The target was FabZ, a 3-hydroxyacyl-ACP dehydratase from Paenibacillus, and the starting design was a 72-residue minibinder.

Target sequence: MNEIYSLLEQRPPFLFLDKLLELEEGVYAKAVKNISMNEPFFSGHFPRQPIMPGALIMEAAAQLCAVVMGRADEQPDKLPVLIKVELMKFLKPVVPGDRLELEARLLSGTPSLAKFSVEGFVEGRKATNGILVFSFI

Starting design: GDGDEVEVEIDQNDPEVQKMLMEKYPPLFEIFAEEAEKNGYDLSDPEQGRLVYRDIIRILALVAVVEKMANQ

Predicted starting complex, target first:
């Protein structure tokens, strides 16, 4: 079984992580999303300048946070819900041909809340960073 | 940061919020629905349709969050 398939319930076309590089459950994870010209979201975004939407970069980062949090696969009513975004910045466009390397680190957590630092890099230069806060209902 | 935060006030499980997101972002909904079918989902099957719909709504909600960030 693919390693990411065992850690996330999302599947293509809703899975935005291609390869897991590092995982310390409850602490930190690092993963890759390769950006292809054939990604469906490039049609219309933008006709002459394909740029990965920030919302999808954020979805990829959120999936990586879920990997750090570990499995909630058999309890859908306990899935994390994003409730707050802090200090989120999109510093460089992410474009076809890029290898987006994402990092997520748990900053603090309680039984009801988890707060993550997320960062994204292309060729070692920071493309995005921010803080994502999740609630567990 | 003194104004660098955005509350995600979008309840993705609220049917009225779901309807609003679909009406506001119809091309993106269609794009992902078509991609789901290309990846083997049968959207006429109630369980598979529900899973695809859920994942699309989550993406649309993030689009709305990013737009809110850009407008604050």
């Amino acid at each position: 079984m693919n390693e990411i398939y065992s850690l996330l319930e999302q599947r293509p076309p809703f899975l935005f992580l291609d390869k897991l590089l590092e995982l310390e459950e409850g602490v930190y994870a690092k993963a890759v999303k390769n950006i292809s010209m054939n990604e469906p979201f490039f049609s219309g975004h933008f006709p002459r300048q394909p740029i990965m939407p920030g919302a999808l970069i954020m979805e990829a980062a959120a999936q990586l946070c879920a990997v750090v949090m570990g499995r909630a696969d058999e309890q859908p009513d306990k899935l994390p819900v994003l409730i707050k975004v802090e200090l989120m910045k999109f510093l460089k466009p992410v474009v076809p041909g890029d290898r987006l390397e994402l990092e997520a680190r748990l900053l603090s957590g309680t039984p009801s809340l988890a707060k993550f630092s997320v960062e994204g890099f292309v060729e070692g230069r920071k493309a995005t960073n921010g803080i994502l806060v999740f609630s567990f209902i | 940061g003194d104004g660098d935060e955005v509350e995600v006030e979008i309840d993705q499980n609220d049917p009225e919020v779901q309807k609003m997101l679909m009406e506001k972002y119809p091309p993106l909904f269609e794009i992902f629905a078509e991609e789901a079918e290309k990846n083997g989902y049968d959207l006429s099957d109630p369980e598979q349709g529900r899973l695809v719909y859920r994942d699309i709504i989550r993406i649309l909600a993030l689009v709305a969050v990013v737009e809110k960030m850009a407008n604050q």

The binder's first strand paired with the target strand running from Ile83 to Leu87. Its second and third helices flanked a target loop bearing Pro13 and Phe14, and the third also lay along the target helix containing Ala55, Met58 and Glu59. All structures and binding effects here were computed rather than measured, and may be mistaken.

## Mutant 1

This mutant had methionine in place of Phe32, leucine in place of Arg54 and serine in place of Arg58. The phenylalanine had rested on the target's Phe14, Phe16 and Leu56, while the arginines formed salt bridges with its Glu9 and Glu59, respectively. The mutant ranked worse than the start. Met32 only grazed Phe14 and both bridges disappeared, so lost packing, lost charge pairing or both could have been responsible.

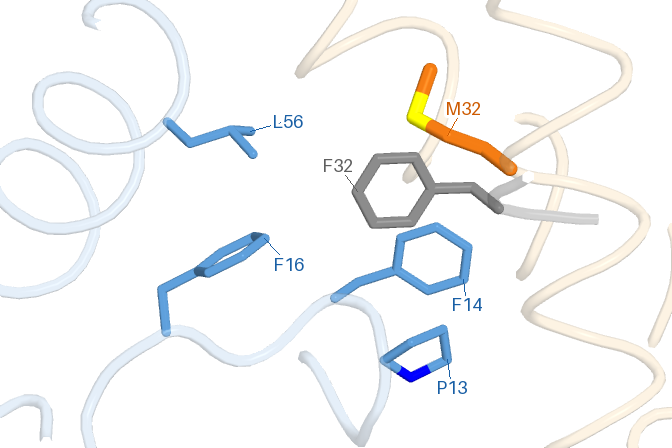
Methionine in place of Phe32 near the target's Pro13, Phe14, Phe16 and Leu56, with the old side chain gray, the new one orange and target residues blue. Only one of the repeated predictions is pictured each time, with dashes for its possible hydrogen bonds; the text counts only contacts that most of the models share.

## Mutant 2

Tryptophan went in place of Phe32, and phenylalanine in place of Leu62, which had touched the target's Ala55, Met58 and Glu59. The result was a large predicted gain, and this became the parent sequence. Both residues kept their old contacts, with Trp32 adding the target's Pro13 and Phe62 reaching its Ala62, Leu82, Val85 and Leu132. The bigger rings probably filled hydrophobic space more completely, though their shares could not be separated.

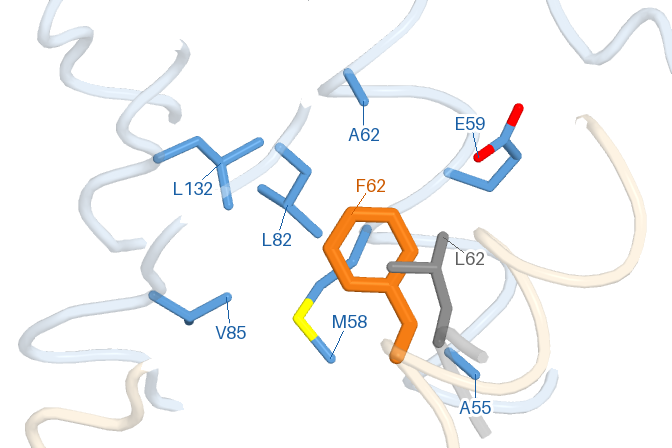
Phenylalanine in place of Leu62, with the target's Ala55, Met58, Glu59, Ala62, Leu82, Val85 and Leu132.

## Mutant 3

The third helix received arginine in place of Ile59, tyrosine in place of Phe62 and isoleucine in place of Val65. Ile59 had touched the target's Leu56 and Glu59, Phe62 had filled the pocket just described, and Val65 had met the target's Met58 and Val85. The mutant ranked far worse and could not be placed reliably on the target. Burying a charge or a hydroxyl may have been costly, but no single mutation could be blamed.

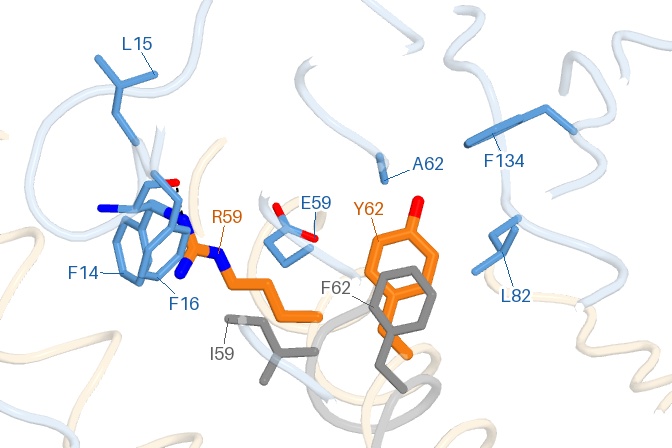
Tyrosine in place of Phe62 and arginine in place of Ile59, with target residues including Phe14, Phe16, Glu59 and Leu82.

## Mutant 4

Here phenylalanine stood in place of both Val6 and Trp32, and aspartate in place of Phe62. Val6 had only brushed the target strand, whereas both rings had been extensively packed. The combination was predicted to diminish binding sharply. Phe6 made a backbone hydrogen bond to the target's Val85, but Phe32 kept only Phe14 and Phe16. Asp62 left most of the pocket empty and sat near the target's Glu59, a likely source of repulsion.

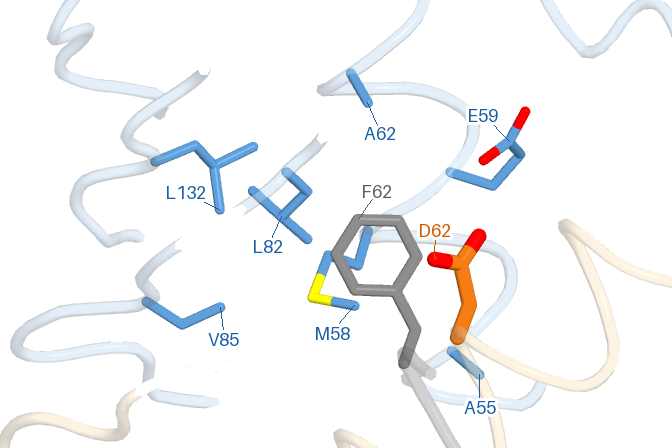
Aspartate in place of Phe62, with target residues including Met58, Glu59, Leu82 and Val85.

## Mutant 5

The sole mutation was methionine in place of Arg58, which had lain against the target's Leu82 and formed a salt bridge with its Glu59. A large predicted loss followed, with no dependable binding pose. Methionine offers length without charge, which suggested that pairing with Glu59 mattered.

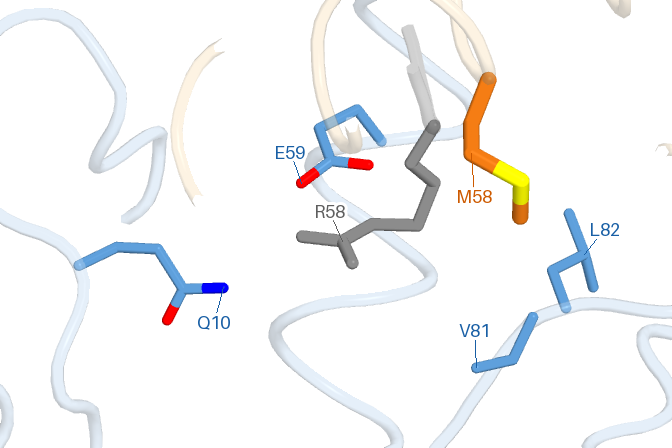
Methionine in place of Arg58, with the target's Gln10, Glu59, Val81 and Leu82.

## Mutant 6

Phenylalanine was put in place of Ile31, which made no consistent target contact in the parent sequence. The mutant was expected to be a stronger binder and was carried forward. Phe31 packed against the target's Pro40 and Phe41, and the binder's Trp32 now touched Phe41 too. The ring apparently reached a hydrophobic patch that isoleucine could not cover.

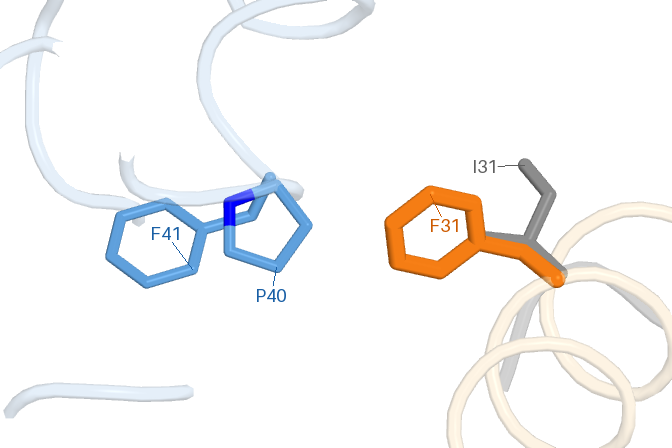
Phenylalanine in place of Ile31, beside the target's Pro40 and Phe41.

## Mutant 7

This mutant combined tyrosine in place of Phe31, the residue on the target's Pro40 and Phe41, with glutamate in place of Val66, which had touched its Gly54, Ala55 and Phe90. The ranking was essentially unchanged, and the parent sequence stayed. Tyr31 hydrogen-bonded to the backbone of Pro40 and Phe41, and Glu66 to that of Gly54 and Ala55. These bonds may simply have offset lost packing.

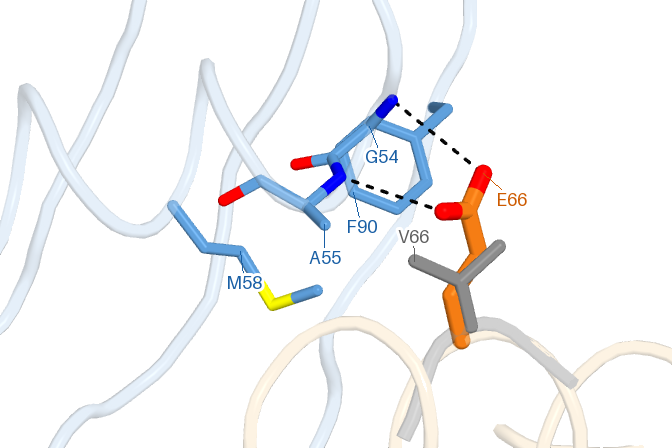
Glutamate in place of Val66, with the target's Gly54, Ala55, Met58 and Phe90.

## Mutant 8

The strand and following loop took threonine in place of Glu7, methionine in place of Val8 and glutamate in place of Gln12. Glu7 had paired with the target's Lys84 but lay near its Glu86. Val8 had bonded to the target backbone at Val85, and Gln12 at Leu82, also touching Val81. The mutant ranked better and became the parent sequence.

Met8 and Glu12 kept their predecessors' contacts. Thr7 gave up the salt bridge but hydrogen-bonded to the backbone of the target's Leu87, and the binder's Val6 gained a backbone bond to Met88. Fuller strand pairing and less repulsion were plausible causes, although no mutation was tested alone.

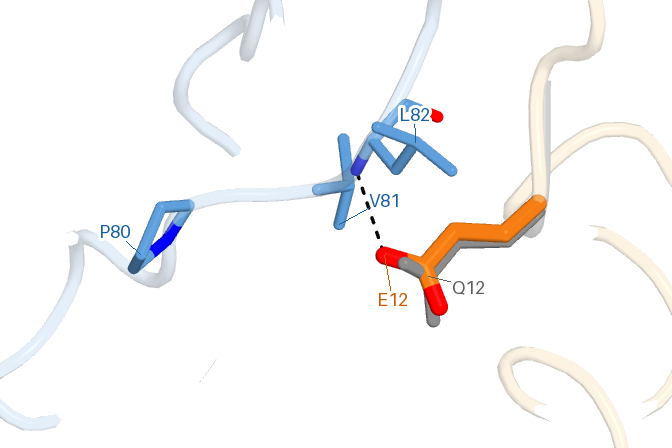
Glutamate in place of Gln12, with the target's Pro80, Val81 and Leu82.

## Mutant 9

Histidine was tried in place of Asp55, a neighbor of the target's Phe14. Predicted binding held about level, and the mutation was not kept. His55 additionally touched the target's Glu9 and Gln10, but contact with these polar residues seemed to be worth little.

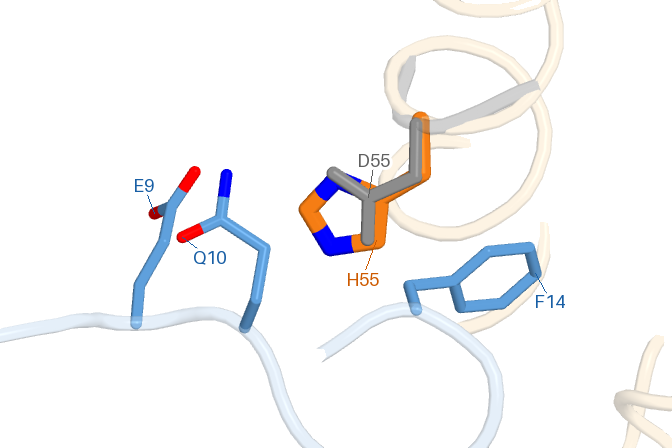
Histidine in place of Asp55, with the target's Glu9, Gln10 and Phe14.

## Mutant 10

Isoleucine went in place of Met8, backbone-bonded to the target's Val85, and tryptophan in place of Phe31, which lay on its Pro40 and Phe41. Together they were expected to hurt. Both positions kept their contacts, but the binder's Val6 and Thr7 lost their hydrogen bonds to the target strand. Looser pairing may have been the cost, with either mutation a possible cause.

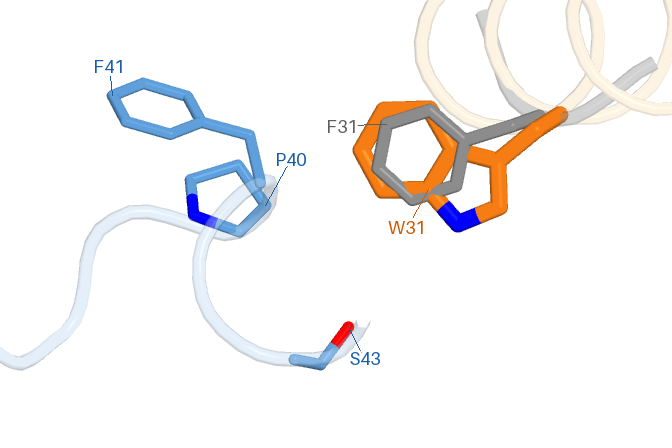
Tryptophan in place of Phe31, with the target's Pro40, Phe41 and Ser43.

## Mutant 11

The mutation was histidine in place of Asn39, which had rested on the target's Pro12 and Pro13. It made no appreciable difference to the ranking and was left behind. His39 met the same two prolines, so the ring apparently added nothing.

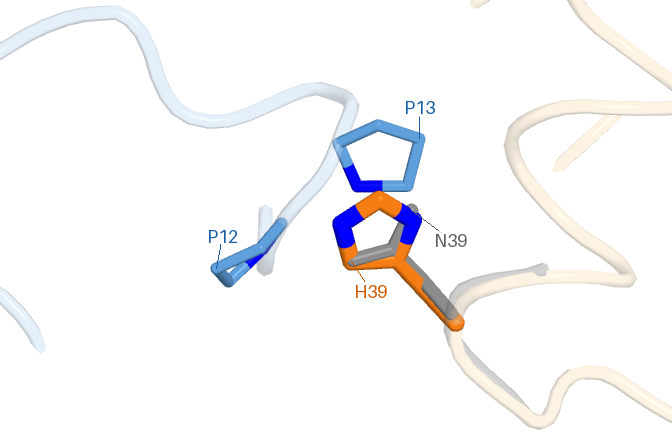
Histidine in place of Asn39, beside the target's Pro12 and Pro13.

## Mutant 12

Glutamate was placed in place of Val52, one of several binder residues surrounding the target's Phe14. The mutant was expected to be a much weaker binder, and its position on the target became uncertain. A carboxylate was probably ill suited to covering an aromatic ring, especially with the target's Glu9 nearby.

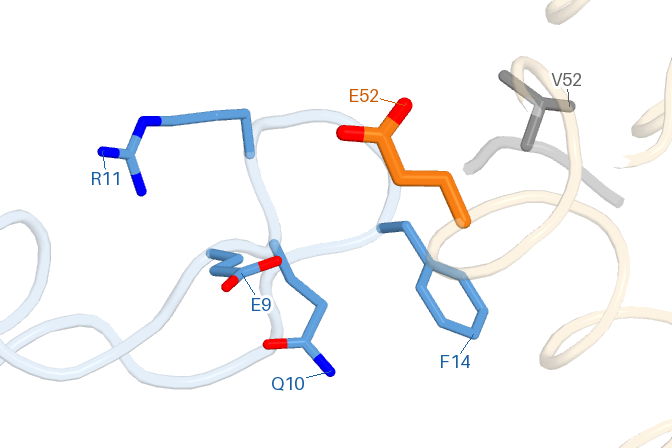
Glutamate in place of Val52, with the target's Glu9, Gln10, Arg11 and Phe14.

## Mutant 13

This mutant carried arginine in place of Glu12, lysine in place of Ala36 and tyrosine in place of Arg58. The old residues had engaged the target's Val81 and Leu82, its Phe14, and its Glu59, respectively. The predicted loss was large. The binder shifted, leaving Arg12 and Lys36 without stable contacts and Tyr58 against the target's His45 and Phe46. Losing the salt bridge and crowding Phe14 could both have contributed.

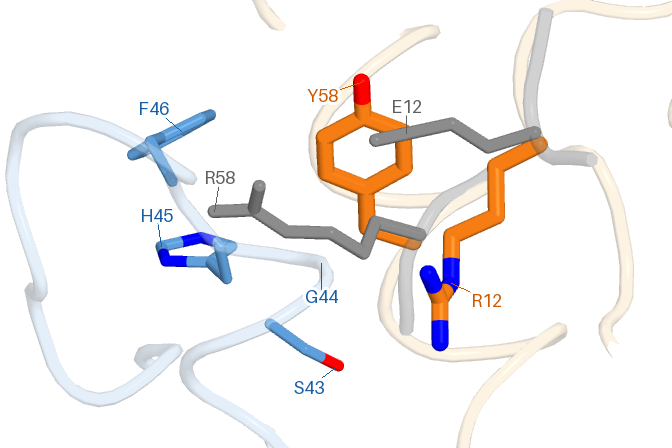
Tyrosine in place of Arg58 and arginine in place of Glu12, with the old binder laid onto the new pose and the target's Ser43, Gly44, His45 and Phe46 drawn.

## Mutant 14

The mutations were aspartate in place of Glu9, phenylalanine in place of Glu35 and glutamate in place of Arg58. The binder's Glu9 had touched the target's Lys84, Glu35 its Pro13 and Pro40, and Arg58 its Glu59. This mutant ranked far below the parent sequence. Asp9 only skimmed the target's Ile83, while Phe35 kept both prolines. Glu58 turned a salt bridge into a meeting of like charges, the likeliest culprit given mutant 5.

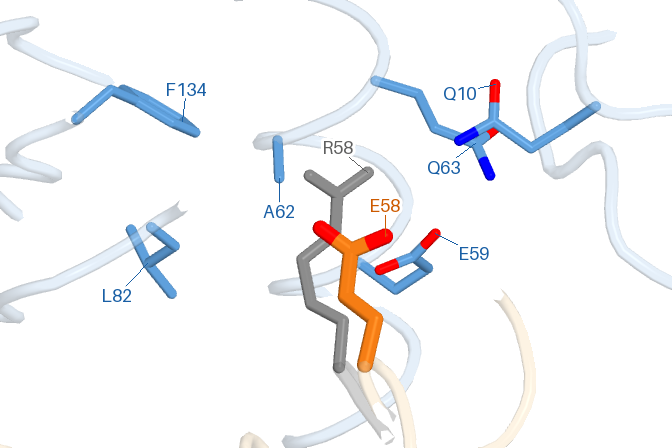
Glutamate in place of Arg58, with target residues including Gln10, Glu59, Gln63 and Leu82.

## Mutant 15

Two earlier residues returned: valine in place of Met8 and phenylalanine in place of Trp32. Met8 had bonded to the backbone of the target's Val85, and Trp32 had spanned its Pro13, Phe14, Phe16, Phe41 and Leu56. The pair was predicted to diminish binding. Val8 preserved the backbone bond, but Phe32 touched only Phe14. The smaller ring was the more visible explanation, though valine may have contributed.

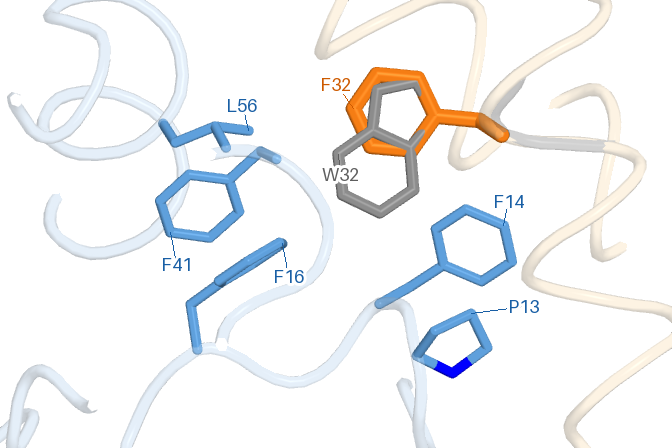
Phenylalanine in place of Trp32, with the target's Pro13, Phe14, Phe16, Phe41 and Leu56.

## Mutant 16

Tyrosine was introduced in place of Asp55, which had touched the target's Phe14. The mutant ranked on a par with the parent sequence and was not adopted. Tyr55 retained that contact, reached the target's Gln10 and hydrogen-bonded to its Glu9. As with histidine, extra contact here appeared to count for little.

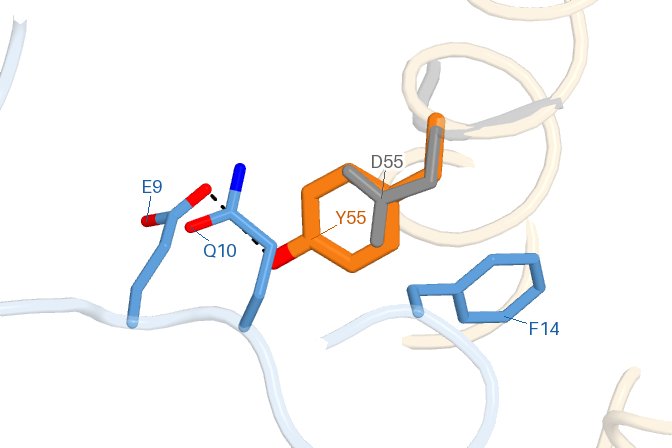
Tyrosine in place of Asp55, with the target's Glu9, Gln10 and Phe14.

## The resulting design

Mutant 8 was the best overall, ranking far above the start with a confidently predicted interface. It carried Thr7, Met8, Glu12, Phe31, Trp32 and Phe62.

Final design: GDGDEVTMEIDENDPEVQKMLMEKYPPLFEFWAEEAEKNGYDLSDPEQGRLVYRDIIRILAFVAVVEKMANQ

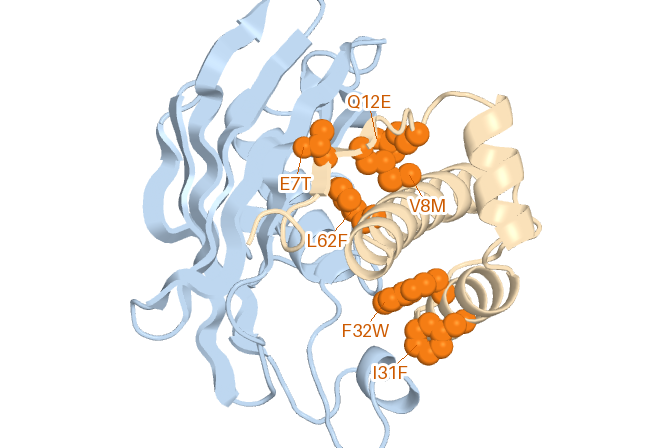
The whole final complex, with the target pale blue, the binder pale orange and side chains that differ from the start as orange spheres.

## What the target wanted

The predictions favored aromatic side chains on three hydrophobic areas. These were phenylalanine at binder position 62, in the pocket lined by the target's Met58, Leu82, Val85 and Leu132; tryptophan at 32, across its Phe14, Phe16 and Leu56; and phenylalanine at 31, on its Pro40 and Phe41. Of these, only Phe31 was introduced alone. The predictions also favored arginine at 58 opposite the target's Glu59, nonpolar valine at 52 against its Phe14, and a well-paired strand with threonine at 7.

Binder positions 39 and 55 tolerated the rings tried, without predicted benefit. The changes to avoid were removing the positive charge at 58 and putting an acid at 52. With less certainty, because they came in combinations, the predictions also disfavored smaller side chains at 32, polar groups at 62, and positive charges at 36 and 59.